# Shaping a nanobody against a nucleotidyl transferase domain

The target was a polymerase nucleotidyl transferase domain-containing protein, possibly represented here by a single domain. Its binding site spanned helices, neighbouring strands and the C-terminal tail.

Target sequence: MKEEVKKILLEIVEKLKREYKPIKIILYDSYAYGNPTEDSDIDLLILKNTNKRRVDRFVQVKRIIYNPNCKIPVSPLVYSPEELEERLRIGDDFIKEIIQKGTILYERASS

Starting nanobody (VHH, 113 residues): DVQLQASGGGSVQAGGSLRLSCVASQNINQFILLGWYRQVPGSQRERVALIADGDAVYAGSVEGRFTISRDNAKNSIYLQMNNLKPEDSAVYYCRAMGADDYWGQGTQVTVSS

Folding the sequences together gives this model.
Amino acid sequence: MKEEVKKILLEIVEKLKREYKPIKIILYDSYAYGNPTEDSDIDLLILKNTNKRRVDRFVQVKRIIYNPNCKIPVSPLVYSPEELEERLRIGDDFIKEIIQKGTILYERASS
Amino acid sequence: DVQLQASGGGSVQAGGSLRLSCVASQNINQFILLGWYRQVPGSQRERVALIADGDAVYAGSVEGRFTISRDNAKNSIYLQMNNLKPEDSAVYYCRAMGADDYWGQGTQVTVSS
Repeated sequence: MKEEVKKILLEIVEKLKREYKPIKIILYDSYAYGNPTEDSDIDLLILKNTNKRRVDRFVQVKRIIYNPNCKIPVSPLVYSPEELEERLRIGDDFIKEIIQKGTILYERASS
Repeated sequence: DVQLQASGGGSVQAGGSLRLSCVASQNINQFILLGWYRQVPGSQRERVALIADGDAVYAGSVEGRFTISRDNAKNSIYLQMNNLKPEDSAVYYCRAMGADDYWGQGTQVTVSS
């Protein structure tokens, strides 16, 4: 992974830790286990205890991580624990791949 | 293959407390979600509590009375059940969810009026 991309990810994680307080952040797809191109997004699965609509979560995260100097698009996907449990129950292969192959960027300590 | 062994069930009077334990045969850090579920004969198994790292969510009927927790060093998850009611009587199952999905064998909780 390029050093520039590592710096971008660290900044995103720090902003989200401070301003969103997620449970976990997982990097997936091209930048985690693929071959990223100039057209590739930074794809993030964000686990957050929230009742907000998905579009409102997306907007909130995009606002928090906004950086006009970052040229790589960031695609956040926010799930609550209940929603993640349902995706796993039905055998969602997309979610299972993220959990199996993704890179954990942040996780909150258990009590 | 992961084995989950649930224990700590029993009979208790209404208002009482029980602590359920679930011990995994492997490191529970590999699972993105851990949970407790319960089932009354003739009904579907229902979610009681989930824990994801440092956050927990609860069914409305148990919120404020039950606490899920985990101890990674002991590969264990717990359910502290306080102020128990007769409607809490059920078989309680622990569950570990990741790329694969595992269930414990269940432990019976019986609450008398």

Residues are numbered sequentially along each chain, not by an antibody scheme. All structures and binding effects described here were predicted by computation, and none was measured.

In the starting model, the binder's CDR1 lay on a largely hydrophobic patch around target L84 and I99. CDR2 covered target I23 and reached the tail, while CDR3 touched target Q100. Binder Y37, R47 and R95 converged on target E85. Each round modified the best design so far, and only improvements were carried forward.

## CDR3 and CDR2 along the target's helices

Round 1 made A99K in CDR3, where alanine had rested against target Q100. The substitution was predicted to destabilize the complex severely. No reliable binding pose emerged, so contacts could not explain the loss, though a long, charged side chain may have suited this spot poorly.

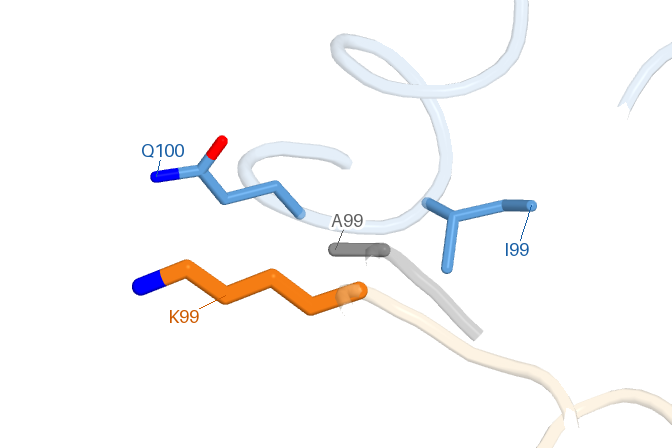
A99K beside target I99 and Q100, with the old side chain gray, the new one orange and target residues blue. Each close-up shows one of several predicted models, with close polar atoms joined by dashes; the text counts only contacts that most of the models share.

Round 2 paired V57T with A99V. Binder V57 in CDR2 had touched target P81 and E82, and binder A99 had touched target Q100. This variant was predicted to bind worse. The threonine hydrogen-bonded to target E82 but left P81, while the new valine stayed on target Q100. A surface hydrogen bond competes with water and may not have repaid the lost packing, but neither substitution was tested alone.

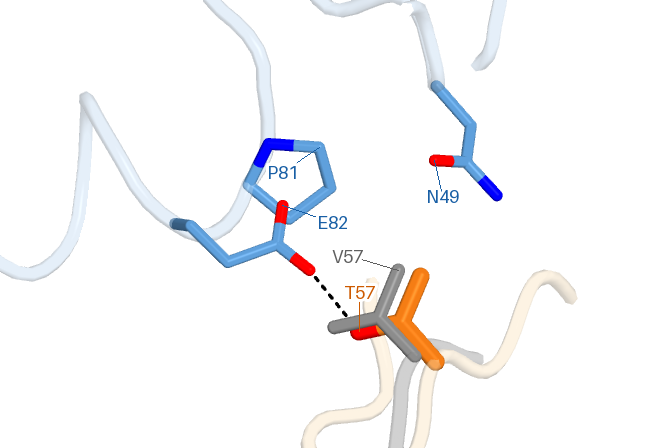
V57T among target N49, P81 and E82.

In round 3, L50H replaced a CDR2 leucine lying on target P81 and E85, and A99E replaced the alanine beside target Q100. Together they were predicted to be strongly deleterious, and the binder could not be placed with confidence. Both put polar groups where nonpolar ones had packed, so either could have been responsible.

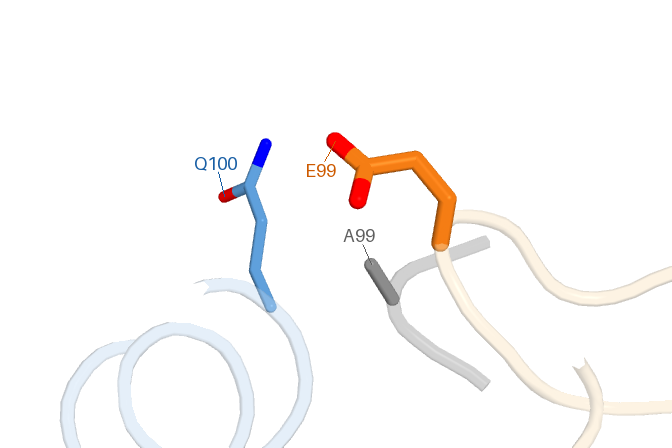
A99E near target Q100, with the variant laid onto the earlier design's pose.

Round 4 combined A52S, at a CDR2 contact with target I23, and R95N, at a CDR3 salt bridge with target E85. Binding was predicted to weaken greatly, with no dependable pose. Asparagine lacks arginine's reach and charge, and serine would bring a hydroxyl to a hydrophobic contact, but these possible costs could not be separated.

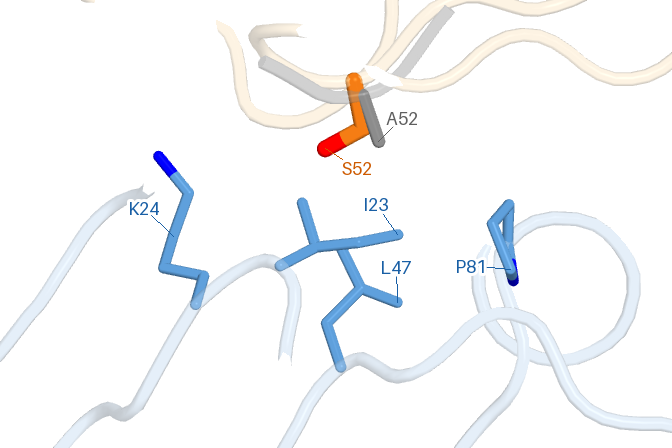
A52S with target I23, K24, L47 and P81.

## CDR2 and the target's charged residues

Round 5 tested D55G, removing an aspartate that lay against target I23 and formed a salt bridge with target R108. The change was predicted to destabilize the complex. Glycine only grazed those residues, and binder A52 and D53 also lost their packing on target I23. The aspartate probably supplied both charge pairing and support for the loop.

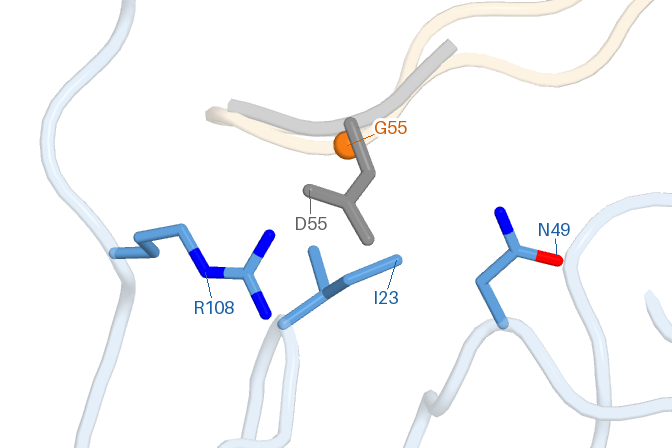
D55G next to target I23, N49 and R108.

Round 6 tested D53G. This aspartate had touched target I23, formed a salt bridge with target K24 and made a backbone hydrogen bond to target S110, while sitting near the negative charge of target E107. The substitution was predicted to strengthen binding and was kept.

Glycine itself made little contact, but binder I32, A52 and D55 gained packing on target L47, P81 and N49, respectively. Relief of charge repulsion, perhaps with some settling of the loop, apparently outweighed the lost salt bridge. A charged residue has to be judged against all its neighbours.

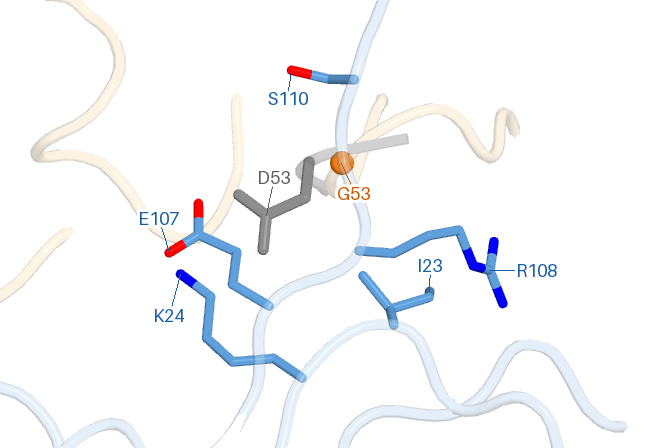
D53G amid target I23, K24, E107, R108 and S110.

Round 7 introduced L50Q, where leucine now lay against target E82 and E85. It was predicted to be highly deleterious, and the model settled on no trustworthy pose. Glutamates have nonpolar stems as well as charged tips, and leucine may have covered those stems in a way that polar glutamine could not.

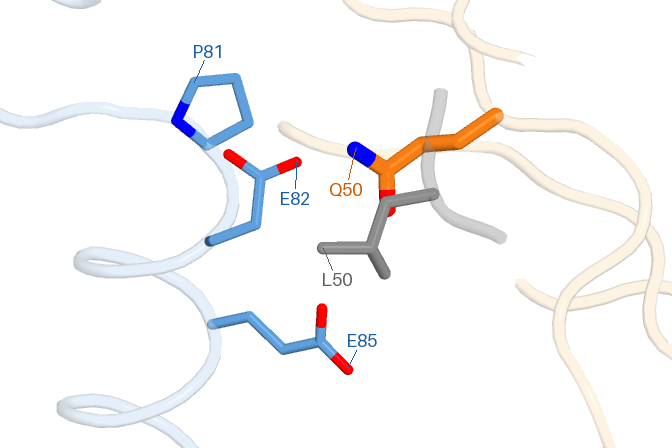
L50Q facing target P81, E82 and E85.

## The surface around target I99

Round 8 brought A99P together with D101S. Binder A99 had contacted target Q100, whereas binder D101 had no lasting target contact. The pair was predicted to stabilize the complex, and both joined D53G in the best design so far. Proline reached target I99 as well as Q100. Extra hydrophobic contact was a plausible cause, although removing the charge at binder position 101 could also have helped.

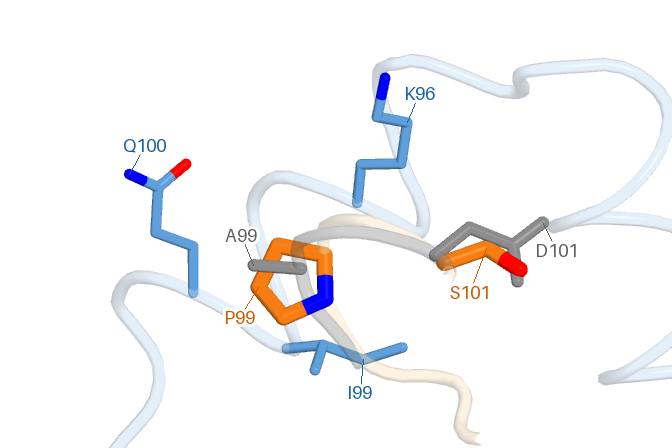
A99P and D101S with target K96, I99 and Q100.

In round 9, P99V replaced the proline lying on target I99 and Q100. The exchange was predicted to be neutral, so proline stayed. Valine held the same contacts, suggesting that a compact nonpolar side chain sufficed without proline's ring. Elsewhere, binder R95 lost its salt bridge to target E85, while binder Y37 and L50 gained packing on target E85 and E82, respectively.

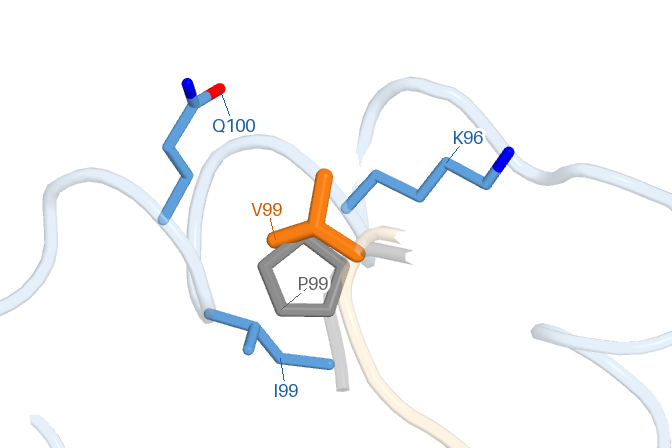
P99V beside target K96, I99 and Q100.

Round 10 made G98I at a CDR3 glycine that only brushed target L88 and I99. The variant was predicted to bind worse. Isoleucine hardly reached target I99, and although binder P99 gained contact with target K96, binder I32 lost target L47. The added bulk seemed to shift its neighbours without finding useful packing of its own.

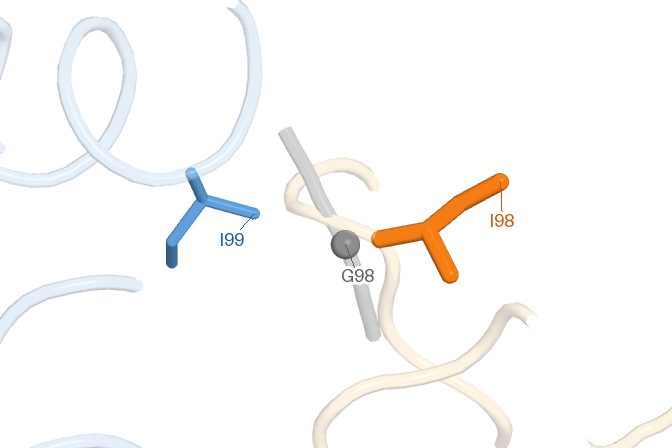
G98I near target I99.

Round 11 joined I32Y in CDR1 with P99Q. The isoleucine had sat on target L47, L84 and I99, and the proline on target I99 and Q100. These substitutions were predicted to weaken binding. Tyrosine traded target L47 for K24 and I26, while glutamine kept proline's partners and added a backbone hydrogen bond to target Q100. The larger, more polar residues may have fitted this hydrophobic surface less well despite the new contacts, though their shares were unresolved.

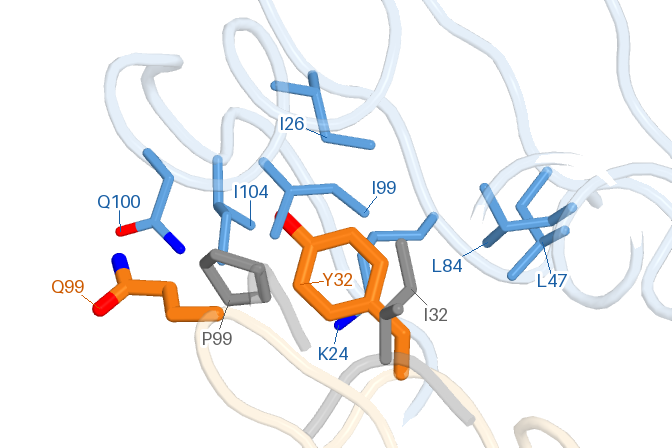
I32Y and P99Q with target K24, I26, L47, L84, I99 and Q100.

Round 12 applied A52V, where alanine touched target I23 and P81, and G98F, where glycine skimmed target L88 and I99. The complex was predicted to be greatly destabilized. No convincing pose was available to inspect, but crowding at either small residue, or loss of glycine's backbone freedom, was a reasonable guess.

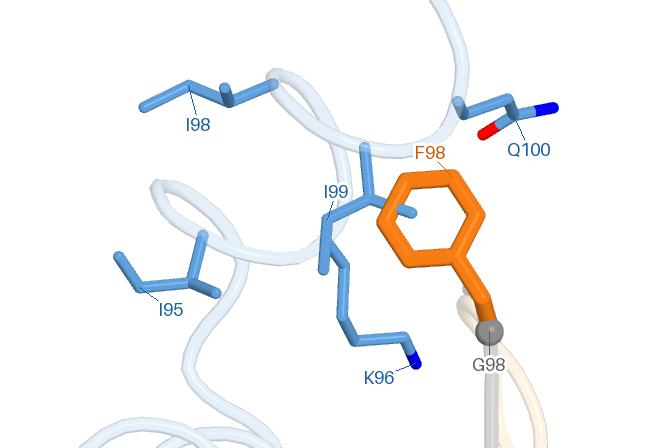
G98F near target I95, K96, I98, I99 and Q100, with the variant laid onto the earlier design's pose.

## CDR2, the target's tail and the CDR1 patch

Round 13 combined D55I and V57I. The aspartate had touched target I23 and N49 and paired with target R108, while the valine lay on target E82. The result was predicted to bind far worse. Binder I55 met target I23 and R108 without a salt bridge, and binder I57 shifted to target N49 and P81. Losing the charge pair probably contributed, in line with D55G, though V57I may have added to the cost.

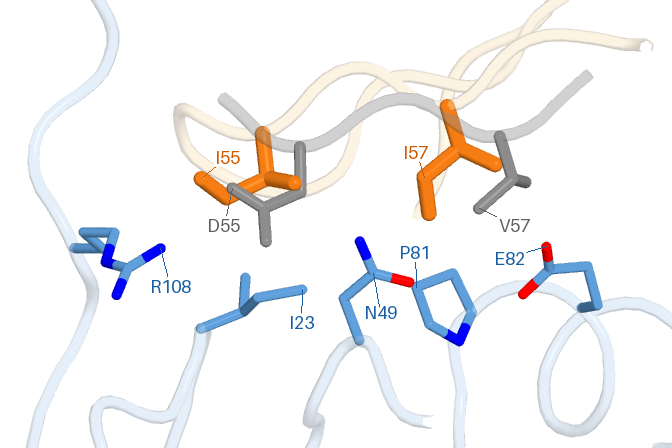
D55I and V57I among target I23, N49, P81, E82 and R108.

Round 14 made G53N and G54S. Both glycines had lightly brushed target S110, and the first also target I23. The substitutions were predicted to be beneficial and were carried forward.

Binder N53 packed against target I23 and hydrogen-bonded to target E107, S110 and the backbone of R108. Binder S54 bonded to the backbone of target A109, although binder I32 lost target L47. Asparagine resembles the original aspartate in size but is neutral and can donate hydrogen bonds, so it probably turned a repulsive neighbour into a partner. How much each substitution gave remained unknown.

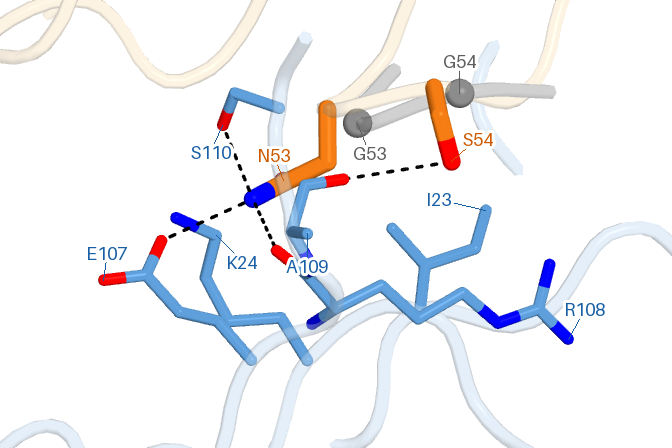
G53N and G54S with target I23, K24, E107, R108, A109 and S110.

In round 15, I32W replaced the isoleucine on target K24, L84 and I99, and A52V replaced the alanine on target I23. Binding was predicted to weaken sharply. Tryptophan left target K24 and reached I26 and L45, and valine added target P81. However, binder N53 lost its packing on target I23 and its hydrogen bond to target S110, and binder R70 also left that serine. Bulk at one or both positions may have pushed CDR2 out of place.

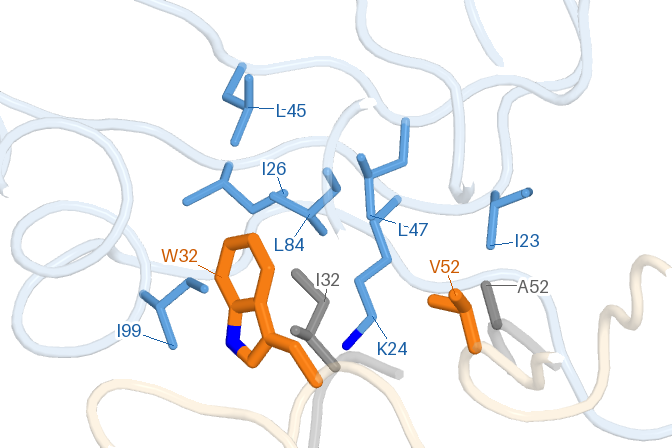
I32W and A52V against target I23, K24, I26, L45, L84 and I99.

Round 16 paired N53P with D55L. The asparagine had hydrogen-bonded to target E107 and the tail, the aspartate had paired with target R108, and both had touched target I23. This combination was predicted to be severely deleterious, leaving the pose uncertain. Proline cannot donate hydrogen bonds and leucine carries no charge, so the loop presumably lost its polar hold on the tail.

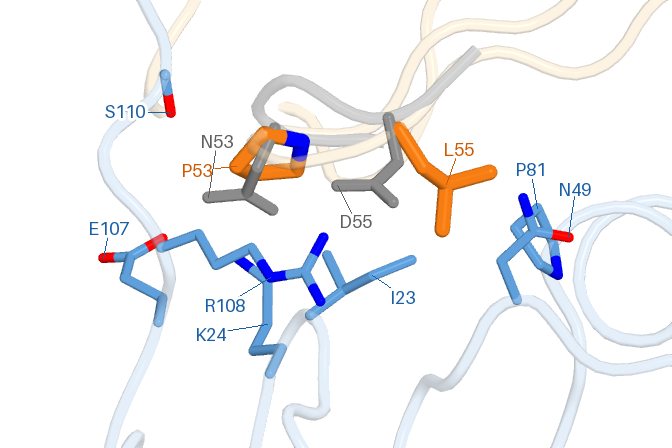
N53P and D55L near target I23, E107, R108 and S110, with the variant laid onto the earlier design's pose.

Round 17 introduced L33V, at a CDR1 leucine nestled against target P81, L84 and E85, and A52G, at the alanine on target I23. The variant was predicted to bind much worse. It adopted a different pose, with binder V33 on target F58 and K62 and binder G52 only just reaching them. Trimming both side chains may have removed packing that located the binder at its original site.

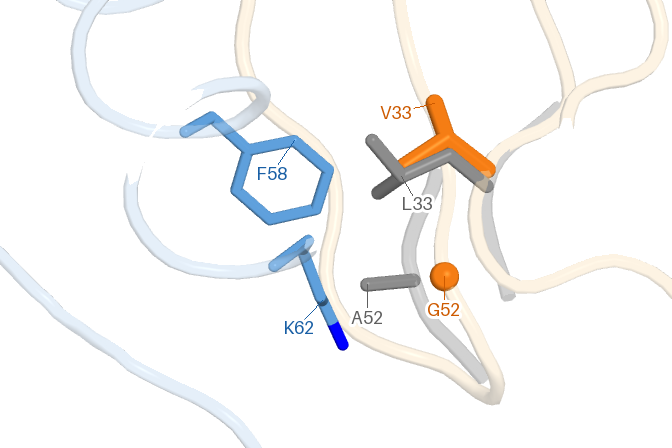
L33V and A52G by target F58 and K62, with the old binder laid onto the new pose.

## The interface as a whole

The overall best design came from round 14. It differed from the start by D53N, G54S, A99P and D101S, and was predicted to bind far better, with a confidently modelled interface.

Final sequence: DVQLQASGGGSVQAGGSLRLSCVASQNINQFILLGWYRQVPGSQRERVALIANSDAVYAGSVEGRFTISRDNAKNSIYLQMNNLKPEDSAVYYCRAMGPDSYWGQGTQVTVSS

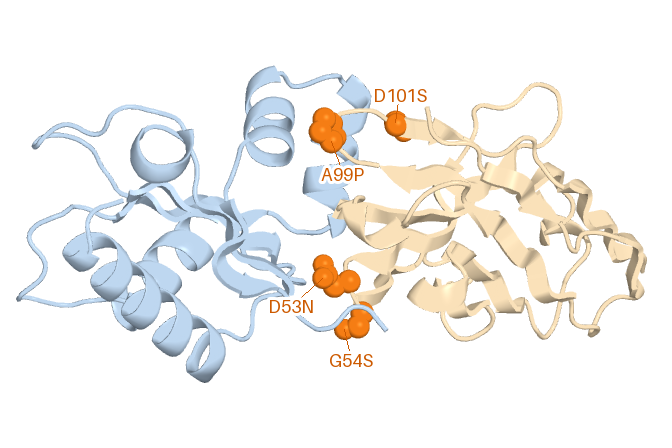
The whole final complex, with the target pale blue, the binder pale orange and side chains that differ from the start as orange spheres.

The predictions favored an aliphatic centre, with binder I32, L33 and L50 covering the surface around target P81, L84 and I99, and binder V57 alongside on target E82. Binder Y37, R47 and R95 supplied polar partners for target E85, although the first two were never varied and the R95 salt bridge was lost once without a net penalty. Near target I99 and Q100, a compact nonpolar residue, proline or valine, suited binder position 99 in designs that also carried S101.

Along the tail, the predictions favored neutral hydrogen-bonding side chains at binder positions 53 and 54, and an aspartate at 55 facing target R108. They disfavored a negative charge beside target E107, a polar residue at binder position 50, a charged one at 99 and bulk at 98. On the less certain evidence of paired substitutions, they also argued against aromatic rings at binder position 32, shortening binder L33 or replacing the alanine at binder position 52.